A phenylalanine lay on the exposed face of a β-sheet in the target, a secreted protein from Kribbella. With a neighbouring isoleucine, alanine and proline, it formed a hydrophobic patch bordered by charged side chains.

Target sequence: MRSSRIAAALLAGGLVLTATTAPMTATAVPPKKCAVPVATWKFDHDQTGGWWAVTVDMTCNWKYTKEYILSVYNRRTHKSYYFDADPTTDSSYHRVITIPSTPPSARESACVDASATIYGPDTDPLDSQRLRDCFPLSSPA

Starting design, a 68-residue minibinder: MKRVVYVDLHKKEYEGRPPRYYLFVELEDGDSYTIRISEREFEELKSAPSKKAKLRLAQRIYEERIRR

Here is the predicted structure of the unmutated complex.
């Protein structure tokens, strides 16, 4: 059985705290302090055209510094629709981004790339969670 | 080993704090990462003399920071 505590000081990608042997009481599994980012998209329109409202939420149960990073871009061209990076002590991050829809013949997609990283007092990343998800920009039928 | 096939750069300004610099990379399998980089790394990437040189620099940063 592997306990979850590893003394950390460590690295993106999940080593927290840890070392374990007789003098260490730490468990081997690092605690997950951030939820996996959530992104949803909803089509809307008016008389002038259509768009996608992309909603992104990130949360971390961590009292020290976090960094929330959000990039939304065209999958084919890499045109940036939105970029943000927020170093903060806030436990939550929320954004709504609008992207114009395209005709179906354009065959464009957008990707949402979001990450939430927690940091220790020495600025080493301790854990992160990320989402990359893509959706078609064409108006729904 | 995954190769970086696309690079973009972002500079973020903050009220009352130093700016931060980020490297966006896309890999050949379609996955992507945004990596915080130093001002020096940002300027080296921005001033790279060719697309090939920029990709080589970005590949090294990706390997050091994401795929140690």
């Amino acid at each position: 059985m592997r306990s979850s505590r590893i003394a950390a000081a460590l690295l993106a990608g999940g080593l927290v705290l840890t070392a374990t042997t007789a003098p260490m009481t730490a468990t081997a599994v690092p605690p997950k302090k951030c939820a996996v980012p959530v992104a949803t998209w909803k089509f809307d329109h008016d008389q002038t055209g259509g768009w996608w409202a992309v909603t992104v939420d990130m949360t971390c149960n961590w009292k020290y510094t976090k960094e929330y990073i959000l990039s939304v871009y065209n999958r084919r061209t890499h045109k940036s629709y939105y970029f943000d990076a927020d170093p903060t002590t806030d436990s939550s991050y929320h954004r709504v981004i609008t992207i114009p829809s395209t005709p179906p013949s354009a065959r464009e997609s957008a990707c949402v790339d979001a990450s939430a990283t927690i940091y220790g007092p020495d600025t080493d990343p301790l854990d992160s969670q990320r989402l990359r998800d893509c959706f078609p920009l064409s108006s729904p039928a | 080993m995954k190769r970086v096939v696309y690079v973009d750069l972002h500079k973020k300004e903050y009220e009352g704090r130093p700016p931060r610099y980020y490297l966006f990379v896309e890999l050949e399998d379609g996955d992507s990462y945004t990596i915080r980089i130093s001002e020096r790394e940002f300027e080296e990437l921005k001033s790279a003399p060719s697309k090939k040189a920029k990709l080589r620099l970005a590949q090294r940063i990706y390997e050091e920071r994401i795929r140690r």

All structures here were predicted, and every verdict on binding was computed from their interfaces rather than measured.

The binder met the site with three strands and a loop. Its H10, Y22 and T34 surrounded that phenylalanine, target F83, while its third strand made backbone hydrogen bonds to target R130 and R132. Each variant was built on the best design so far and compared with it.

The first variant was Y14D+T34R. Binder Y14 had hydrogen-bonded to the backbone of target A85 and rested on P87, while binder T34 lay against target I69 and F83. The pair was predicted to weaken binding greatly. No reliable bound arrangement emerged, plausibly because both mutations brought charge to nonpolar surface, though their effects could not be separated.

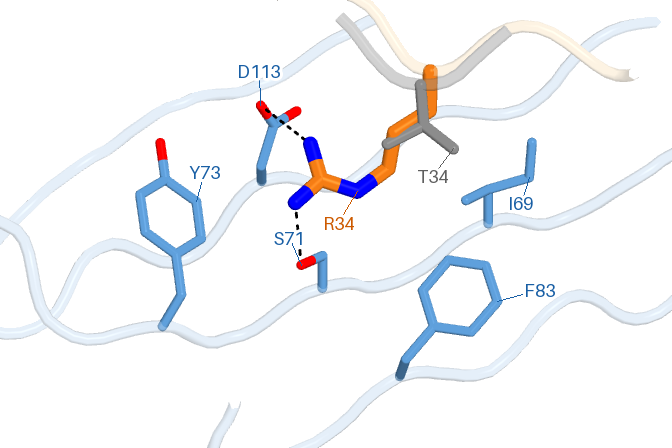
T34R beside target I69, S71, Y73, F83 and D113, with the old side chain gray, the new one orange and target residues blue. These views use one predicted model apiece and draw its polar contacts as dashes; the text counts only contacts that most of the models share.

Y6F+D31Q changed binder Y6, which leaned on target H78, and binder D31, which formed a salt bridge with target R130. The way I saw it, this was a non-event for predicted binding. F6 still met H78, while Q31 had no lasting partner. Both the hydroxyl and the salt bridge therefore seemed dispensable here. The starting design stayed in place.

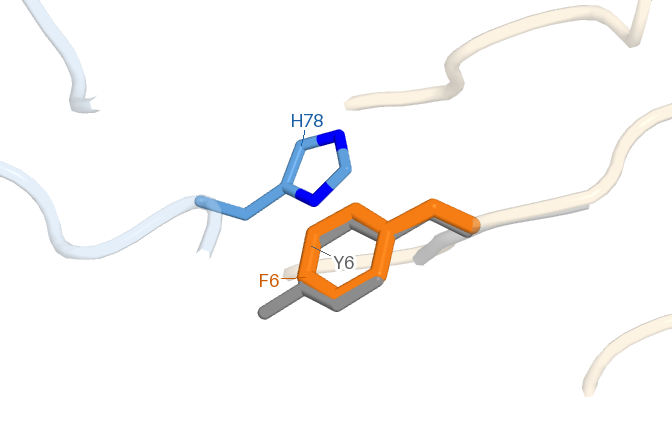
Y6F next to target H78.

In Y6Q+F24V, the binder gave up the rings that touched target H78 and Y73, respectively. The takeaway was that modelled binding deteriorated. Q6 still reached H78, but V24 left Y73 and only grazed target S71 and F83, and binder S32 lost its hydrogen bond to target R132. Valine may have been too short to replace the ring, although Y6Q could have contributed.

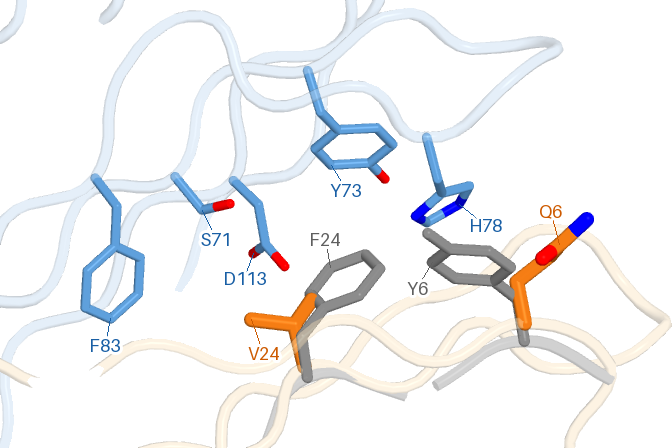
F24V and Y6Q with target S71, Y73, H78 and F83.

Next came R17L+Y22Q+R68L. Binder R17 had hydrogen-bonded to the backbone of target P87, and binder R68 had no stable contact. Binder Y22 had hydrogen-bonded to target E67 and lain across E67, I69, F83 and A85. These mutations sharply weakened predicted binding, leaving no dependable placement for the binder. Losing so broadly engaged a tyrosine was a likely cause, but it was not tested alone.

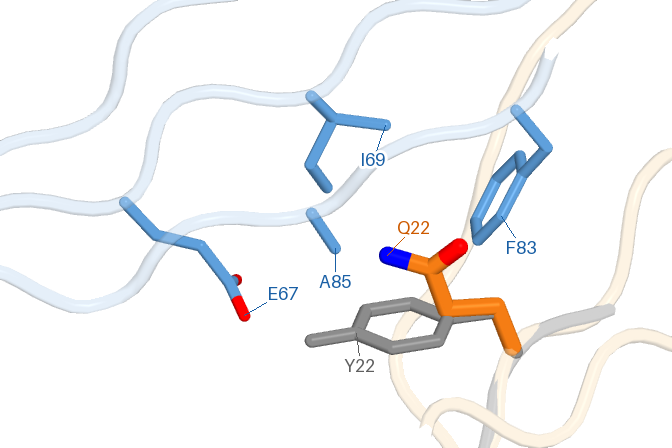
Y22Q, overlaid on the earlier design's pose, with target E67, I69, F83 and A85.

Y6N+H10D+Y14F altered the binder residues touching target H78, target F83 and the target's A85–P87 stretch, respectively. As I read it, this was a large loss for computed binding. The complex was too uncertain to assign contacts. Aspartate probably sat poorly beside the F83 ring, and F14 lacked the hydroxyl needed to bond to the A85 backbone.

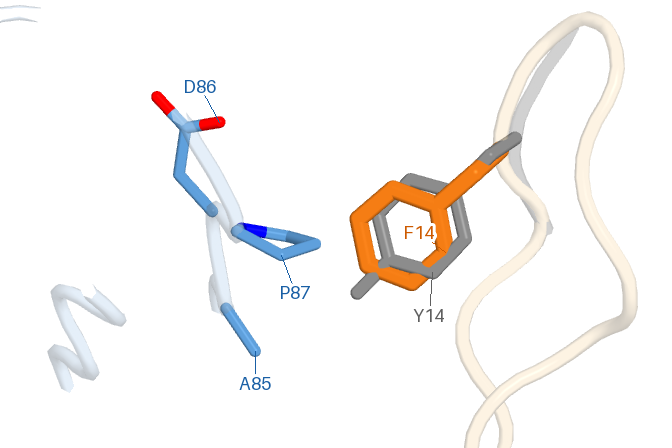
Y14F, superimposed on the earlier design's pose, near target A85, D86 and P87.

H10F+S32T replaced binder H10, which touched target F83, and binder S32, which hydrogen-bonded to target D113 and R132 and, through its backbone, to R130. The upshot was that predicted binding improved. F10 contacted target S80 as well as F83, while T32 kept the serine's bonds and also pressed against R132. Both mutations added nonpolar surface without sacrificing a contact, which may explain the gain. This became the best design so far.

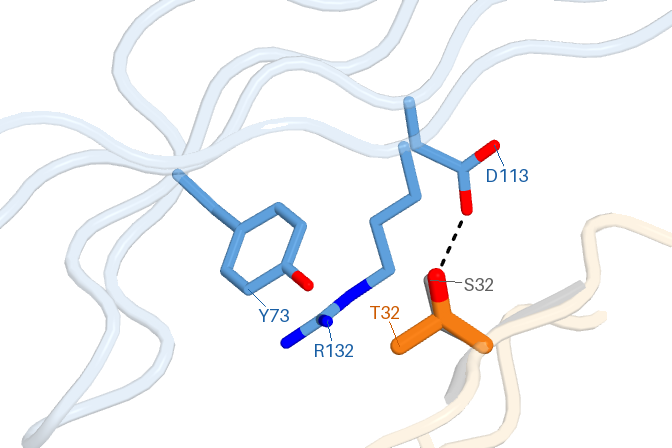
S32T among target Y73, D113 and R132.

Y6Q+R20E+F24E involved binder Y6 and F24, the partners of target H78 and Y73, and binder R20, which paired with target E67 and lay along P87. The combination was predicted to weaken binding severely, and no trustworthy complex resulted. E20 would presumably repel E67, while E24 put a charge where a ring had met Y73.

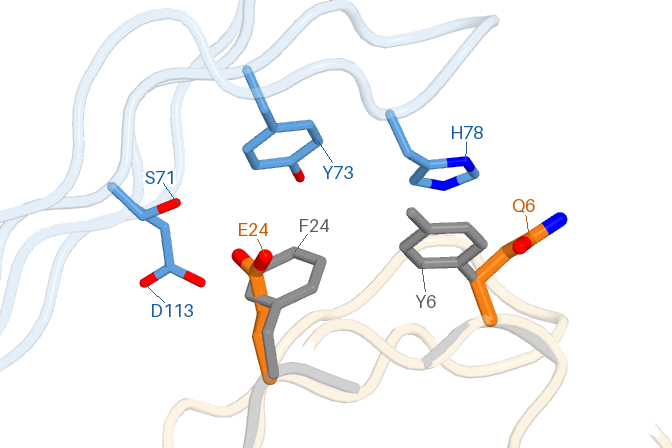
F24E and Y6Q, placed on the earlier design's pose, with target S71, Y73, H78 and D113.

F24M+R68E exchanged the binder's ring against target Y73 and its terminal arginine, which had no steady partner. To my eye, it was a loss for modelled binding. M24 still touched Y73, and E68 remained unengaged. Binder T32 gained a hydrogen bond to target R130, but binder Y33 no longer rested on that arginine. A flexible methionine may have supported this region less well than phenylalanine, though the charge reversal could also have mattered.

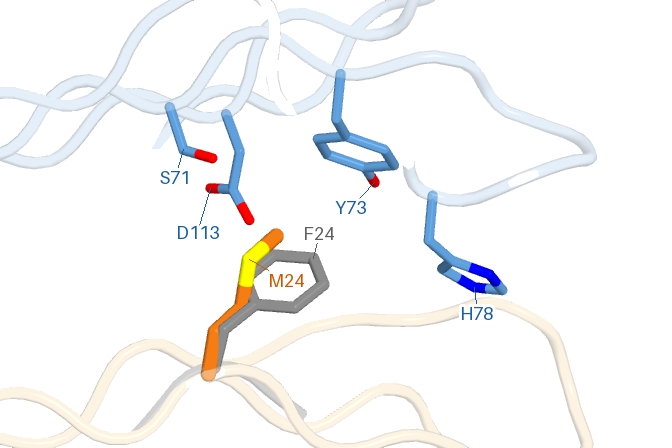
F24M with target S71, Y73, H78 and D113.

In D8K+Y33W, binder D8 had made no consistent contact, and binder Y33 had lain against target R130. The bottom line was that computed binding held steady. K8 hydrogen-bonded to the backbone of target H78, and W33 took over the contact with R130. Either ring apparently suited the arginine, and the new bond brought no evident benefit. The variant was set aside.

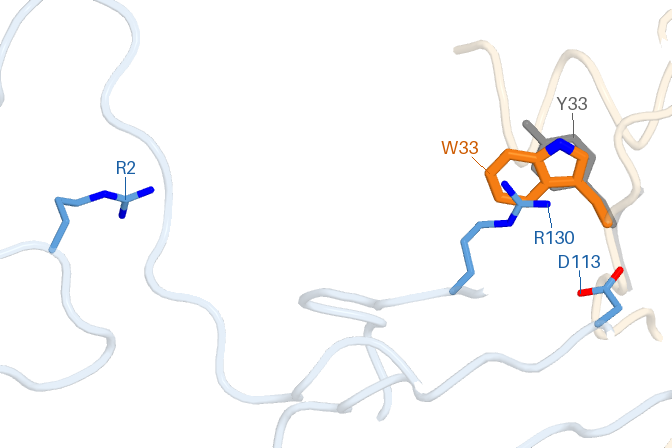
Y33W near target R2, D113 and R130.

V4I+F10H enlarged binder V4, which was outside the interface, and restored histidine where binder F10 touched target S80 and F83. This had essentially no effect on predicted binding. I4 stayed clear of the target, and H10 kept F83 but lost S80. The S80 contact thus looked minor, hinting that S32T mattered more in the earlier gain, although V4I clouded the comparison. The best design so far kept V4 and F10.

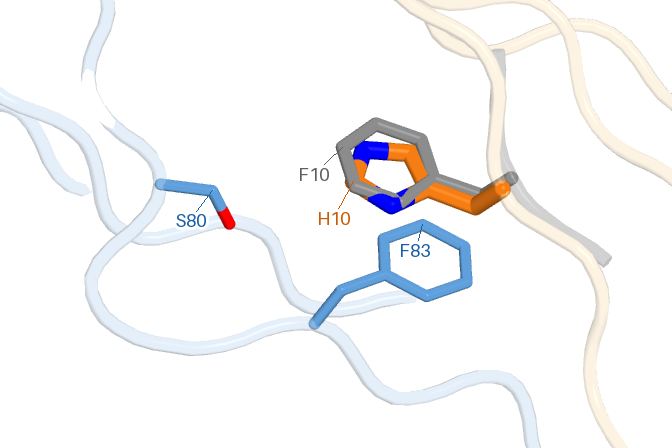
F10H beside target S80 and F83.

D8K+E28D+Y33W again changed the binder's ring on target R130, along with two acidic binder residues that lacked stable contacts. The way I saw it, modelled binding hardly moved. W33 lay on R130, D28 made no lasting contact, and K8 merely brushed target H78, K79 and S80, suggesting that its earlier hydrogen bond was fragile. This variant was not adopted.

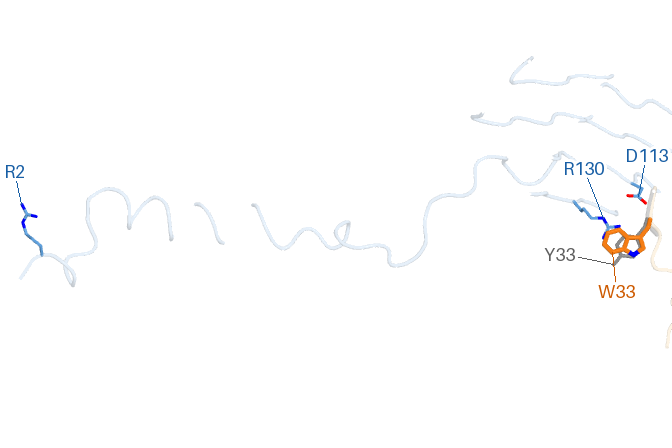
Y33W with target R2, D113 and R130.

Y14W+D31N+T32S reached both ends of the site. Binder Y14 had bonded to the target's A85 backbone and covered A85 and P87, binder D31 had paired with target R130, and binder T32 had engaged target D113, R130 and R132. The takeaway was that predicted binding deteriorated. The binder shifted, and its T34 came off target F83. W14 kept only P87, N31 just skimmed R132, and S32 bonded to target Y73, D113 and R130 but no longer held R132. Losing the tyrosine hydroxyl and threonine methyl may have loosened both ends together.

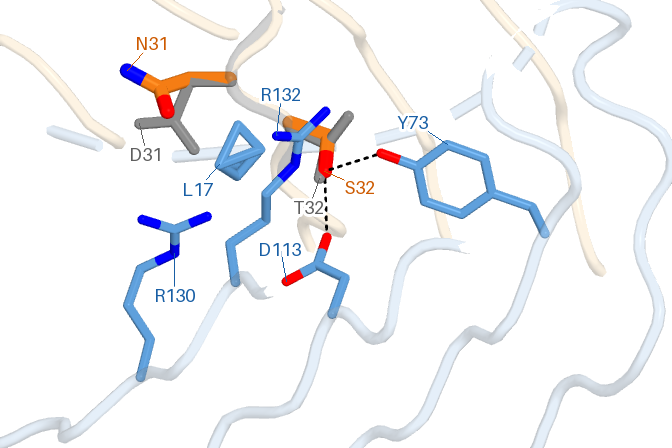
T32S and D31N, with the old binder overlaid on the new pose, near target Y73, D113, R130 and R132.

Y33W+A58G+R67A combined the ring swap at target R130 with mutations of binder A58, in the second helix, and binder R67, near the chain's end, neither of which steadily touched the target. The set improved computed binding and became the best design so far. W33 rested on R130 as tyrosine had, and G58 and A67 stayed out of contact. The contacts did not explain the gain, and since both earlier variants containing Y33W were neutral, tryptophan alone could not be credited.

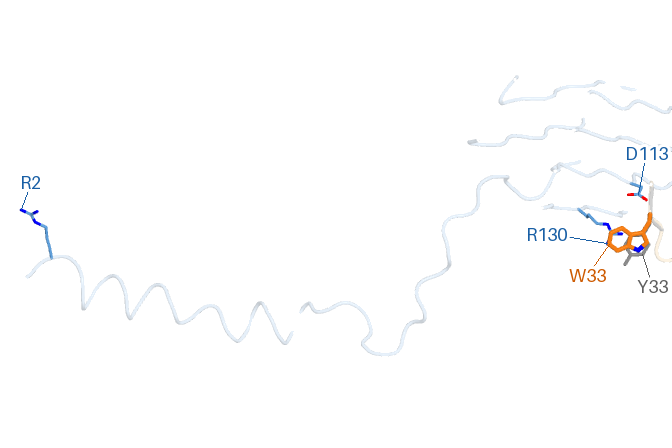
Y33W alongside target R2, D113 and R130.

R17Y+Y22L+D31E changed the binder's link to the target's P87 backbone, its tyrosine spanning target E67, I69, F83 and A85, and its salt bridge to target R130. In my view, this was a heavy loss for predicted binding. The binder could not be placed with confidence. Like glutamine before it, leucine at position 22 probably could not replace a broad ring tipped with a hydroxyl, but both variants had also removed R17.

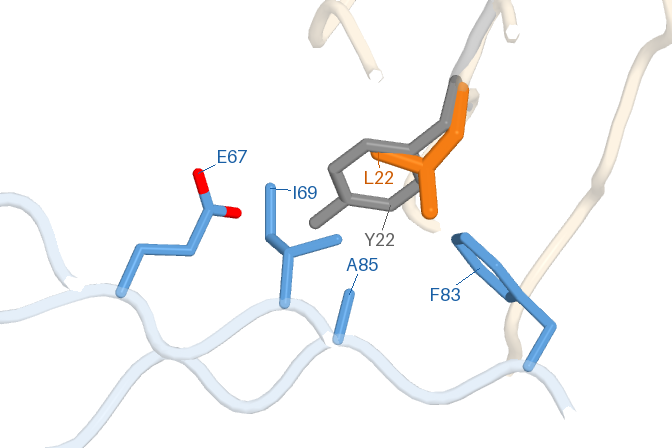
Y22L, laid over the earlier design's pose, with target E67, I69, F83 and A85.

In R17F+F24W+E26D, binder R17 had bonded to the target's P87 backbone, binder F24 had met target Y73, and binder E26 had touched and hydrogen-bonded to target H78. The upshot was that modelled binding fell steeply, with no convincing bound arrangement. Tryptophan may have been too bulky or aspartate too short, and the loss of R17 was again a suspect.

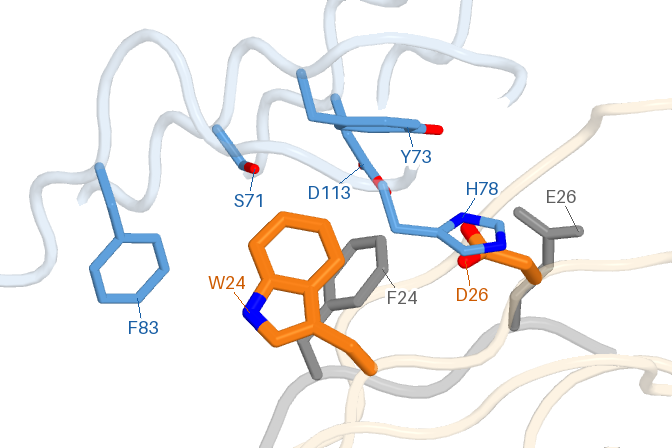
F24W and E26D with target S71, Y73, H78 and F83.

F10M+D31E replaced the binder's ring on target S80 and F83 and lengthened the acid paired with target R130. The pair weakened predicted binding. M10 held only F83, and E31 scarcely reached R130. Elsewhere, binder K12 and E26 lost their packing against target D84 and H78, respectively, and binder R17 lost its bond to target P87. Because the S80 contact and the salt bridge had each been spared before at little cost, this wider loosening seemed the better explanation.

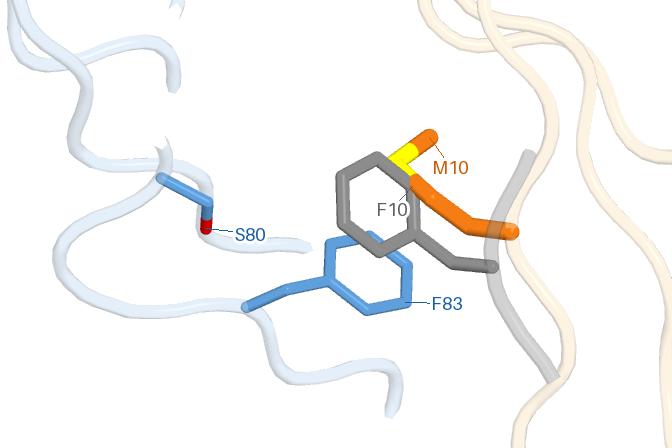
F10M next to target S80 and F83.

The best design overall carried H10F+S32T+Y33W+A58G+R67A. Its interface was modelled with confidence, and it was predicted to bind far better than the start.

Final sequence: MKRVVYVDLFKKEYEGRPPRYYLFVELEDGDTWTIRISEREFEELKSAPSKKAKLRLGQRIYEERIAR

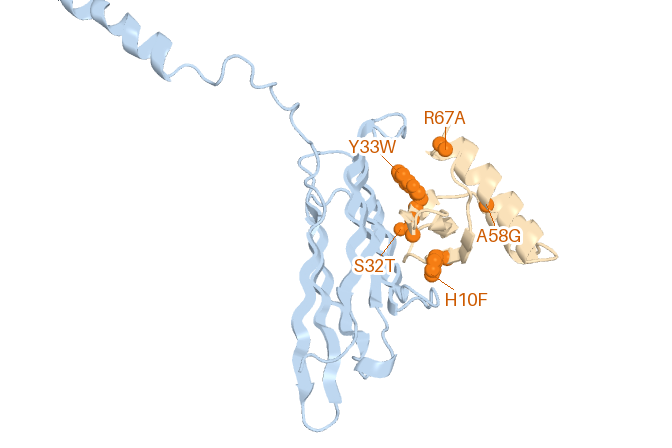
The whole final complex, with the target pale blue, the binder pale orange and side chains that differ from the start as orange spheres.

The predictions favored a binder that covered the target's hydrophobic patch with rings and matched the charges around it, although every preference was inferred from combined mutations. At the centre, that meant binder Y22 across target E67, I69, F83 and A85, a small uncharged T34, and phenylalanine or histidine at position 10. At one end, it meant binder Y14 and R17 bonding to the target backbone, with binder K12 and R20 opposite target D84 and E67. Across the rest of the site, it meant binder F24 on target Y73, binder E26 and tyrosine or phenylalanine at position 6 on target H78, and the third strand bonded to target D113, R130 and R132, preferably with threonine at 32 and tyrosine or tryptophan at 33.

The salt bridge from binder D31 appeared optional. Predicted binding suffered in every variant that put an acid at binder position 10, 14, 20 or 24, put arginine at 34, or otherwise replaced Y14, R17, Y22 or F24, which made those the mutations to avoid.